# Minibinder edits against a Tuwongella immobilis DNA binding domain protein

The target was the methylated-DNA-[protein]-cysteine S-methyltransferase DNA binding domain-containing protein from Tuwongella immobilis.

Target sequence: MFRVRNDGESNYDRIKRDVLAIVRDIPAGKVTTYAAIGAALDVMPRHVAYLLAMLTDLEQDDLPWYRVVGLAGKLSTTNPIRAGKQRAFLEAEGISFRGKWQIDAFDLVFFPIAPAAE

Starting minibinder: DRFRREILRILRRFRRKLLKRVKNEKARERLREFFKAMERLLKAGAGFDEYDEAFFDFFERFAEFDSEDYDEVFKELTKLMKEIRDLFERRQ

Modelled complex:
């Protein structure tokens, strides 16, 4: 639930907390999309992608950032080294690829994100 | 010192580039405000988290515009933020 705040928490802090909480709960062997997270939180998919791209090394070690992909299971290739790591992590969890950057049978591994109720 | 000069150089390069490309006057005004806020953070000795918060807040408000410039500004300012983050990581 997003609220304009008078209690010291910015919209940035709240949105980042909520995005990371969703990502932490994605099960191994499943993926979701930037758009699904964005829709659930009423945040642009690009902002979700930005937040995950800017994670510190410690945050990356502590969160399954690689389980968030583009629409239809396409990996972002803007940073090829990161894309390679993402693919390797997903393959280690049993996710198959069709071609280099496309998750095979995406519908079977898609983890939907429930919209924030109320 | 060198860290502050490098950040200031990055800020001015991106400001110049964006104000040359963006023609919508309200968008230009918002960009000027953004870069002034970033320079205030620099003068205050702010950490990267404050820069990151300012970026996110700017785009939340920028989305209120029905502007063709949104994608270009987002793309360029994301590059800016990556350059600033890289500087903070090197400073350790």
């Amino acid at each position: 639930m997003f609220r304009v705040r008078n209690d010291g928490e910015s919209n940035y802090d709240r949105i980042k907390r909520d995005v990371l909480a969703i990502v932490r709960d994605i099960p191994a062997g499943k993926v979701t999309t930037y758009a699904a997270i964005g829709a659930a939180l009423d945040v642009m998919p690009r902002h979700v992608a930005y937040l995950l791209a800017m994670l510190t090394d410690l945050e990356q070690d502590d969160l399954p950032w690689y389980r968030v992909v583009g629409l239809a299971g396409k990996l972002s290739t803007t940073n090829p080294i990161r894309a390679g790591k993402q693919r390797a992590f997903l393959e280690a969890e049993g996710i198959s690829f069709r071609g280099k950057w496309q998750i095979d049978a995406f519908d079977l591994v898609f983890f939907p994100i429930a919209p924030a109720a109320e | 010192d060198r860290f502050r000069r490098e950040i200031l150089r990055i800020l001015r390069r991106f400001r110049r580039k964006l104000l040359k490309r963006v023609k919508n006057e309200k968008a230009r005004e918002r960009l000027r405000e953004f870069f002034k806020a970033m320079e205030r953070l620099l003068k205050a000795g702010a950490g990267f988290d404050e820069y990151d918060e300012a970026f996110f807040d700017f785009f939340e408000r920028f989305a209120e515009f029905d502007s063709e410039d949104y994608d270009e500004v987002f793309k360029e300012l994301t590059k800016l933020m990556k350059e600033i983050r890289d500087l903070f990581e090197r400073r350790q």

All structures and binding outcomes here were computed, and none was measured.

## Helix 3 and the target's Ser10, Asn11, Tyr12 and Tyr50

The first mutant carried p.Glu60Arg on helix 3 of the binder, where Glu60 hydrogen-bonded to the target's Asn11. It was predicted to be a weaker binder than the template, which at this point was the starting design. The complex could not be modeled with confidence, so the arginine's contacts were unknown. Replacing an acidic hydrogen-bond acceptor with a longer, positive donor may have spoiled the pairing with Asn11.

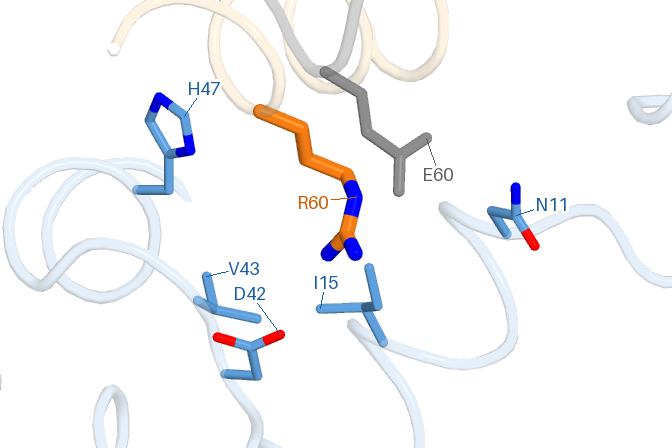
The p.Glu60Arg edit near the target's Asn11, Ile15 and His47, with the old side chain in gray, the new one in orange and target residues in blue. Each close-up shows one of several predicted models, with close polar atoms joined by dashes; a bond that most other predictions lack is treated as absent in the text.

The edit p.Phe55Glu replaced a helix 3 ring that lay against the target's Tyr50. Carrying it, the predicted complex appeared less stable than the template's. No reliable binding arrangement emerged. A carboxylate is costly to take out of water, and it was probably a poor substitute for a nonpolar ring beside a tyrosine.

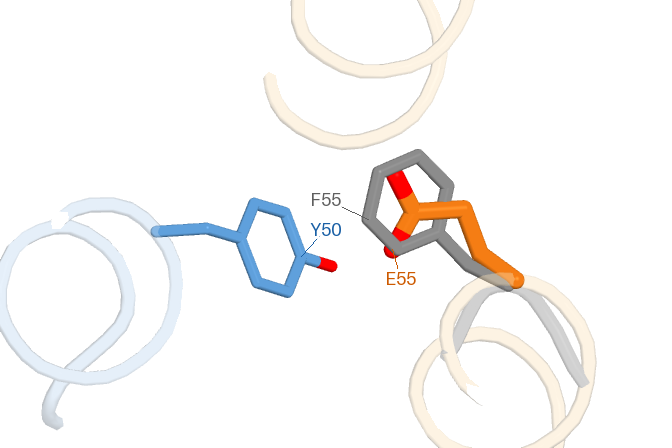
The p.Phe55Glu edit beside the target's Tyr50, with the mutant laid onto the template's pose.

Next came p.Glu53His, also on helix 3. The binder's Glu53 hydrogen-bonded to the target's Ser10 and rested against its Tyr12. The mutant's modeled interaction kept roughly the strength of the template's, and the edit was not retained. The histidine's contacts remained uncertain. Its ring can both hydrogen-bond and stack, so it may have stood in for glutamate, which would mean that a negative charge was not essential here.

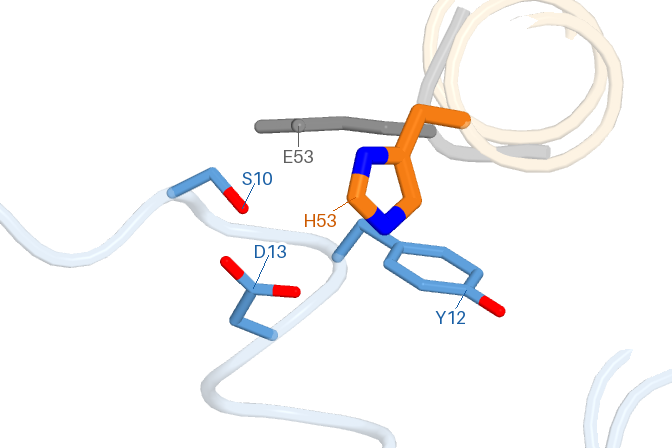
The p.Glu53His edit with the target's Ser10, Tyr12 and Asp13.

With p.Phe55Asp, the binder's ring against the target's Tyr50 was exchanged for a short acidic side chain. When this edit was modeled, the complex was destabilized. Again there was no trustworthy structure to inspect. Aspartate probably shared glutamate's drawback of putting charge in place of nonpolar surface, and it is also a poor helix former.

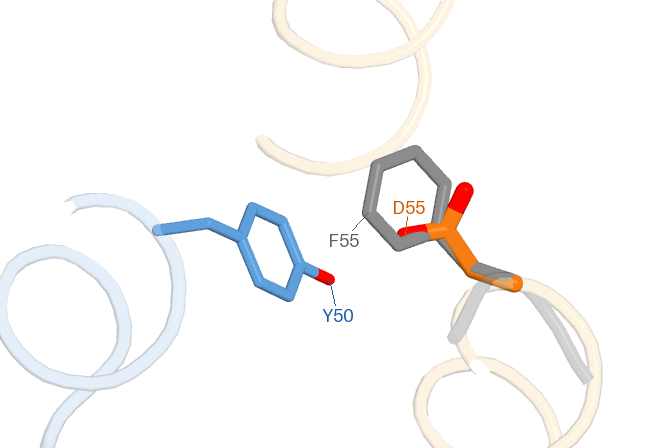
The p.Phe55Asp edit and the target's Tyr50, with the mutant superimposed on the template's pose.

The edit p.Asp52Glu lengthened a helix 3 side chain that touched and hydrogen-bonded to the target's Tyr12 and Tyr50. For this binder, the predicted association was on par with the template's, and Asp52 stayed. The mutant could not be placed on the target with any certainty. The result suggested that extra reach mattered little as long as the side chain still ended in a carboxylate.

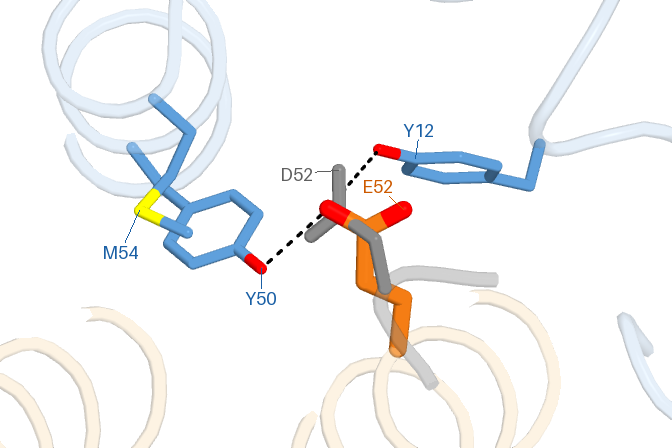
The p.Asp52Glu edit among the target's Tyr12, Tyr50 and Met54.

In p.Phe56Trp, a larger ring replaced the helix 3 phenylalanine that nestled against the target's Tyr12, His47 and Leu51. This mutant was expected to be a weaker binder than the template. Its binding geometry was unresolved. With neighbors from different target helices around it, phenylalanine may already have filled the space, leaving too little room for an indole.

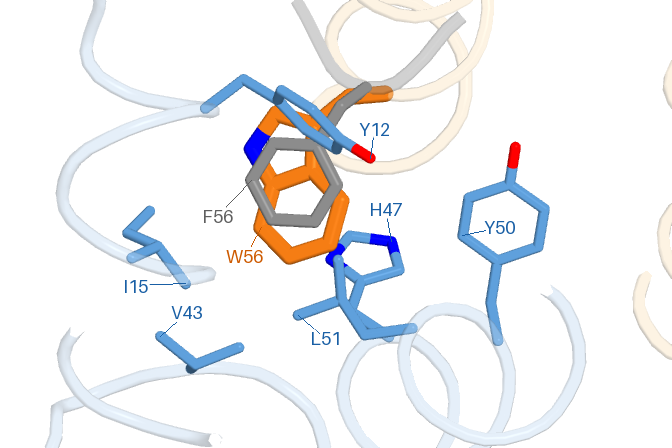
The p.Phe56Trp edit with the target's Tyr12, His47, Tyr50 and Leu51.

## Around the target's Arg46 and Tyr12

On helix 4, p.Phe74Arg replaced a binder ring that leaned on the target's Arg46 and His47. With this edit, the computed complex appeared less stable than the template's. The prediction did not settle on a dependable structure. A plausible reading was that the edit gave up a flat packing surface and brought a positive charge close to that of Arg46.

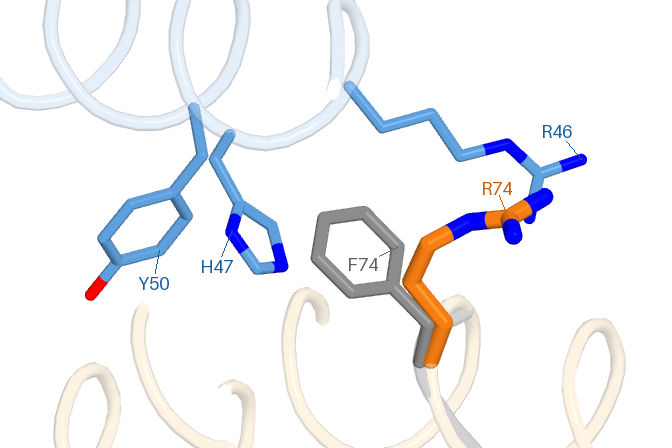
The p.Phe74Arg edit by the target's Arg46, His47 and Tyr50, with the mutant overlaid on the template's pose.

Back on helix 3, p.Glu53Asp shortened the side chain that reached the target's Ser10 and Tyr12. The mutant's predicted interaction lost strength against the template's. Its contacts could not be assigned reliably. Since histidine had been tolerated and aspartate kept the original charge, reach or packing surface seemed more important at this position than charge.

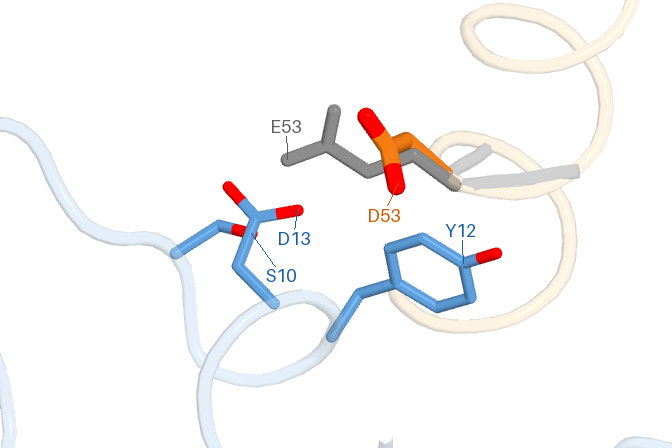
The p.Glu53Asp edit near the target's Ser10, Tyr12 and Asp13, shown on the template's pose.

The edit p.Asp52Ser put a small, neutral hydroxyl in place of the binder's carboxylate that bonded to the target's Tyr12 and Tyr50. When it was modeled, the complex was greatly stabilized, and this mutant became the template. Ser52 still touched both tyrosines but hydrogen-bonded only to Tyr50. The binder's Asp49 took over the bond to Tyr12 and formed a salt bridge with the target's Lys16, while the binder's Phe59 came against the target's His47. On helix 4, Thr78 drew back from Tyr50, and Arg85 lost its bond to the backbone of the target's Ala53.

Aspartate and glutamate had behaved alike at position 52, so the likely benefit was the removal of a partly buried charge between the rings. Serine's small size may also have let helix 3 settle into a better fit.

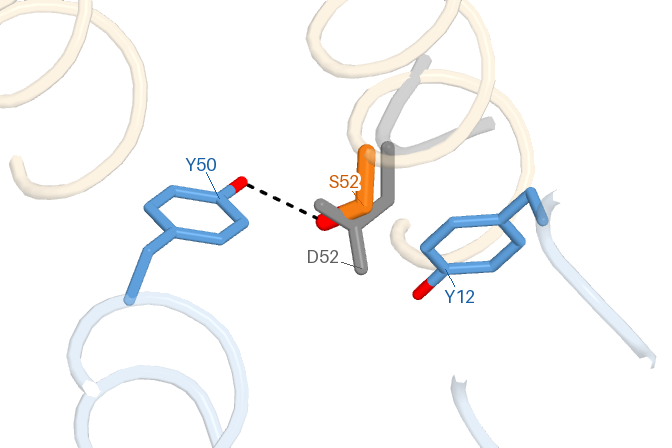
The p.Asp52Ser edit between the target's Tyr12 and Tyr50.

## Contacts with the target's Met44 to Asp57

The next mutant added p.Arg85Gln to the Ser52 template. From helix 4, Arg85 lay along the target's Met54, hydrogen-bonded to the backbone of its Leu55 and formed a salt bridge with its Asp57. The predicted association was strongly disfavored relative to the template's. Gln85 still touched Met54 and bonded to that residue's backbone, but the links to Leu55 and Asp57 were gone, as was the bond from the binder's Asp49 to the target's Tyr12. A shorter, neutral amide apparently could not replace arginine's reach and charge.

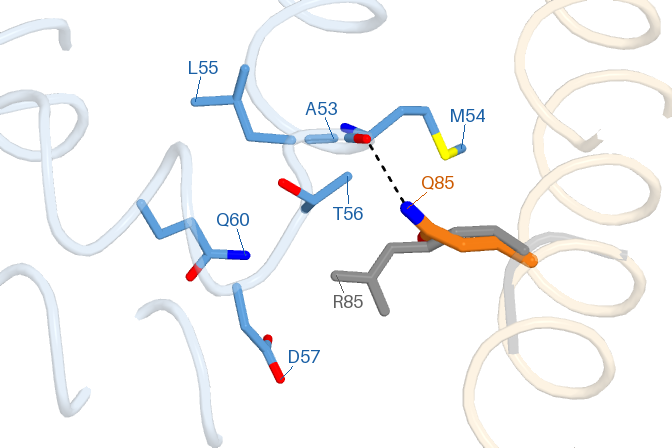
The p.Arg85Gln edit with the target's Met54, Leu55, Thr56 and Asp57.

In p.Phe55His, the helix 3 ring against the target's Tyr50 became a smaller, polar one. The mutant was predicted to be a much weaker binder than the template. His55 still met Tyr50, but the surrounding contacts shifted. The binder's Ser52 replaced Asp49 as the hydrogen-bond partner of the target's Tyr12, and Phe56 reached the target's Ile15. The binder's Tyr70 lost its bond to the target's His47, and Arg85 traded its salt bridge with Asp57 for a bond to the backbone of the target's Ala53. Together with the acidic substitutions, this suggested that position 55 needed nonpolar surface and that a ring alone was not enough.

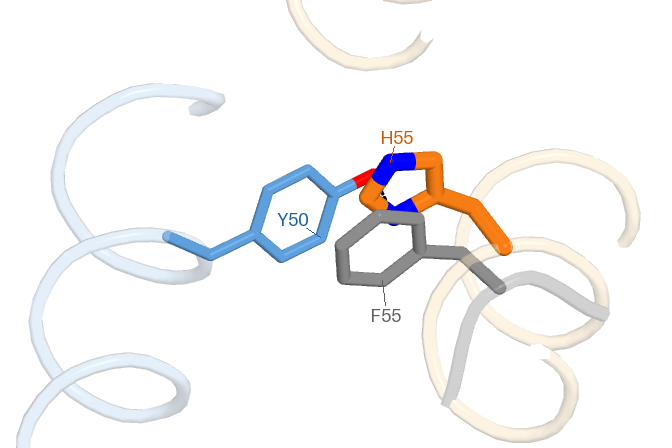
The p.Phe55His edit next to the target's Tyr50.

The edit p.Tyr70Leu removed a helix 4 phenol that touched the target's Met44 and hydrogen-bonded to its His47. Carrying it, the modeled complex appeared less stable than the template's. Leu70 rested on the target's Arg46 instead. The binder's Phe56 gained contact with the target's Ile15, and Arg85 bonded to the backbone of Met54. However, the binder's Phe48, Asp49 and Phe74 lost their respective links to the target's Met54, Tyr12 and His47. Leucine offers neither a hydroxyl nor a broad ring, and either loss could have loosened the fit.

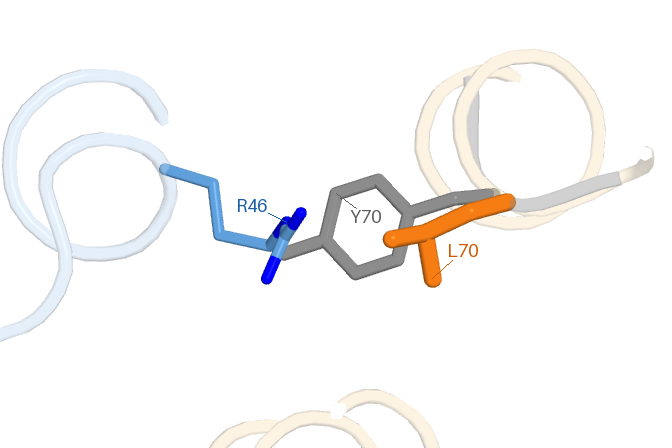
The p.Tyr70Leu edit beside the target's Arg46, with the old binder laid onto the new pose.

Further along helix 4, p.Thr78Val swapped a hydroxyl for a methyl group on a residue that only grazed the target's Tyr50 and Met54. The computed interaction lost a great deal of strength against the template's. Val78 was just as marginal a contact. Elsewhere, the binder's Asp49 lost its bond to the target's Tyr12, and the binder's Phe59 and Tyr70 lost their links to His47. The local contacts did not explain so large an effect.

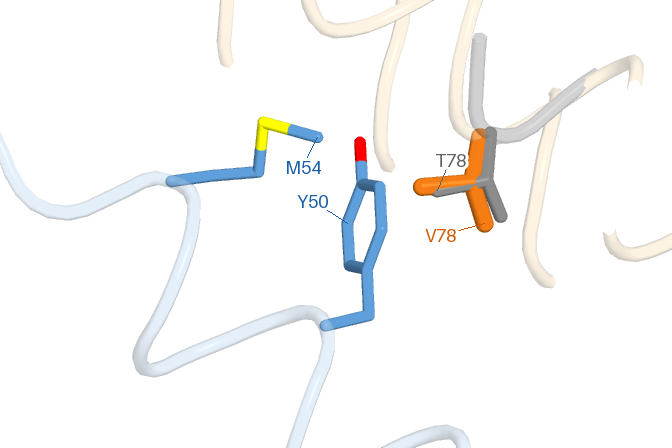
The p.Thr78Val edit near the target's Tyr50 and Met54.

## Helices 3 and 4 facing the target's Tyr12, His47 and Met54

With p.Phe48Leu, an aliphatic side chain replaced the helix 3 ring that sat on the target's Met54. When this edit was modeled, the complex was destabilized. Leu48 kept the contact, and no other changes appeared, so the contacts alone gave no explanation. Methionine often packs well against aromatic faces, and leucine may simply have covered it less effectively.

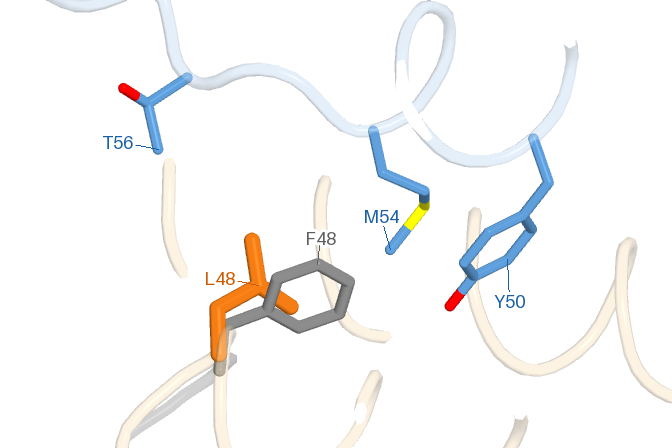
The p.Phe48Leu edit with the target's Tyr50, Met54 and Thr56.

One residue along, p.Asp49Trp replaced the binder's aspartate that touched and hydrogen-bonded to the target's Tyr12 and paired with its Lys16. For this binder, the predicted association was heavily disfavored relative to the template's. No credible bound structure was obtained. Tryptophan cannot form the salt bridge or accept a hydrogen bond as a carboxylate does, and its bulk may have crowded Tyr12.

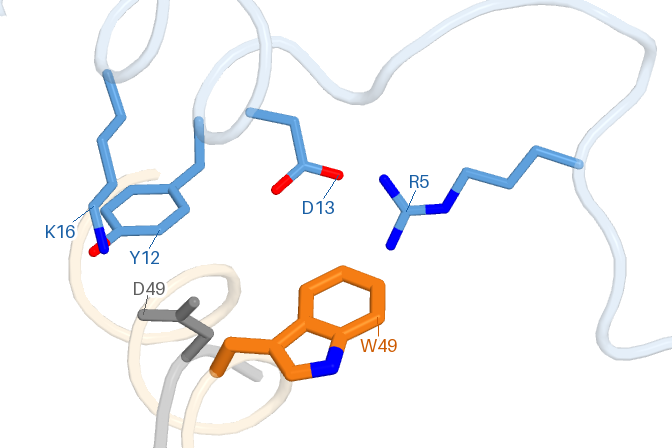
The p.Asp49Trp edit near the target's Arg5, Tyr12, Asp13 and Lys16.

The edit p.Phe74Tyr added a hydroxyl to the helix 4 ring that lay against the target's Arg46 and His47. This mutant was predicted to be a stronger binder than the template and replaced it, so later mutants carried both Ser52 and Tyr74. The tyrosine kept the packing and added hydrogen bonds to His47 and the backbone of Arg46, while the binder's Tyr70 gave up its own bond to His47. Unlike arginine, tyrosine preserved a neutral ring, and the gain probably came from giving that ring a polar tip with partners in reach.

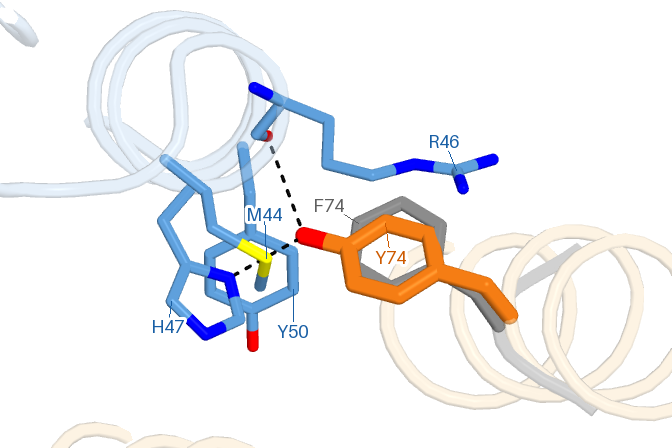
The p.Phe74Tyr edit with the target's Met44, Arg46, His47 and Tyr50.

Then p.Tyr70Trp enlarged a helix 4 side chain that now only brushed the target's Met44 and Arg46. Carrying it, the predicted complex appeared about as stable as the template's, and Tyr70 was kept. Trp70 made fuller contact with both residues, and the binder's Glu60 bonded to the target's Asn11, without a clear net benefit. With Tyr74 bonding to His47, the hydroxyl at position 70 seemed dispensable. Leucine had been tried on an earlier template, so the two substitutions were not directly comparable.

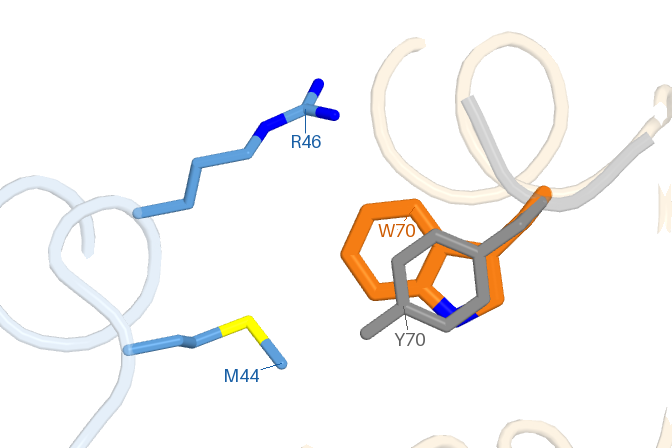
The p.Tyr70Trp edit by the target's Met44 and Arg46.

The edit p.Phe55His was made again, this time alongside Tyr74, with the binder's Phe55 still resting on the target's Tyr50. The mutant's predicted interaction fell far short of the template's strength. This time its placement on the target was too uncertain to interpret. The added bonds from helix 4 apparently could not make up for a polar ring at position 55.

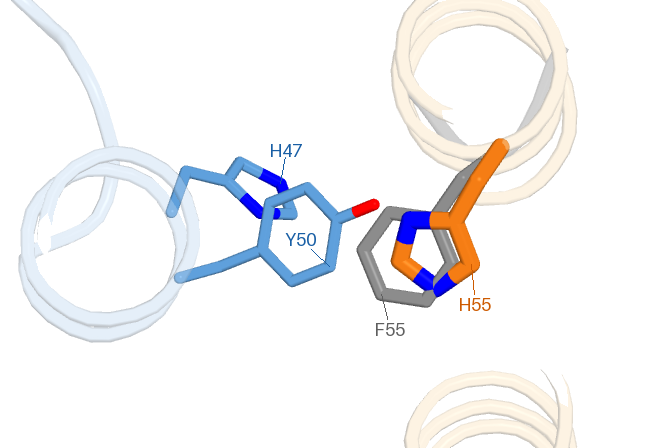
The p.Phe55His edit with the target's His47 and Tyr50.

In p.Phe48Tyr, a hydroxyl was added to the helix 3 ring covering the target's Met54. When this edit was modeled, the complex was severely destabilized. Tyr48 made only glancing contact with the target's Tyr50 and Met54. The binder also lost Asp49's bond to the target's Tyr12, Ser52's packing against Tyr50 and Arg85's salt bridge with Asp57. In contrast to position 74, the hydroxyl found no partner on the target and may have pushed the ring out of place.

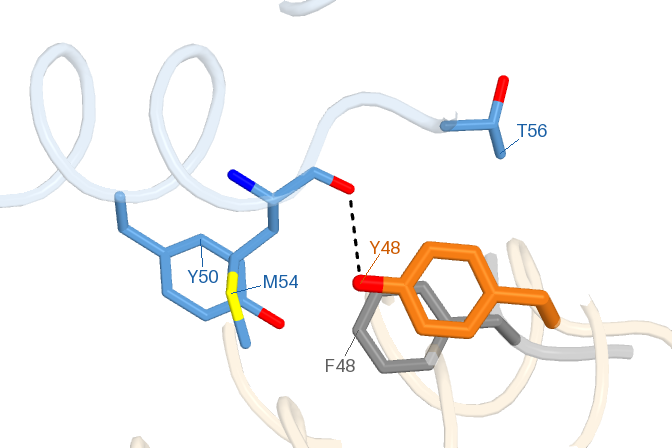
The p.Phe48Tyr edit near the target's Tyr50, Met54 and Thr56.

## The interface as a whole

The best design carried p.Asp52Ser and p.Phe74Tyr. It was predicted to bind far better than the starting design, and its interface was modeled with confidence.

Final minibinder: DRFRREILRILRRFRRKLLKRVKNEKARERLREFFKAMERLLKAGAGFDEYSEAFFDFFERFAEFDSEDYDEVYKELTKLMKEIRDLFERRQ

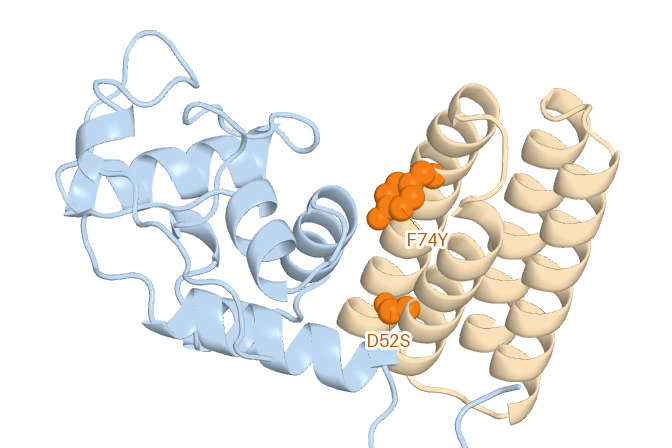
The whole final complex, with the target in pale blue, the binder in pale orange and the changed side chains, Ser52 and Tyr74, as orange spheres.

The predictions favored a nonpolar center on helix 3, with phenylalanine at binder position 48 for the target's Met54, at 55 for its Tyr50, and at 56 for its Tyr12, His47, Tyr50 and Leu51. At position 52, between the target's tyrosines, they preferred a small, neutral hydroxyl to either acid. On helix 4 they favored tyrosine at 74, which combined packing with hydrogen bonds to the target's Arg46 backbone and His47. Position 70 accepted tyrosine or tryptophan.

Around that center, the predictions favored charges with a matching partner: the binder's Asp49 for the target's Lys16 and Tyr12, and its Arg85 for the target's Asp57. Position 53 accepted glutamate or histidine near the target's Ser10. Other modeled contacts went untested, including the binder's Asp71 salt bridge with Arg46, Met81 on Tyr50, Lys82 on Met54 and Leu41 on the target's Phe2. So did the binder's Glu89, which bonded to the backbone of the target's Asp57 but sat close to its like charge.

The predictions argued against polar or charged side chains at binder position 55, leucine or tyrosine at 48, tryptophan at 49 or 56, and arginine at 60 or 74. They also disfavored shortening Glu53 to aspartate, neutralizing Arg85 to glutamine, and replacing Tyr70 with leucine or Thr78 with valine. Overall, they favored close-fitting rings on the target's nonpolar surface, with polar groups placed where a partner was within reach.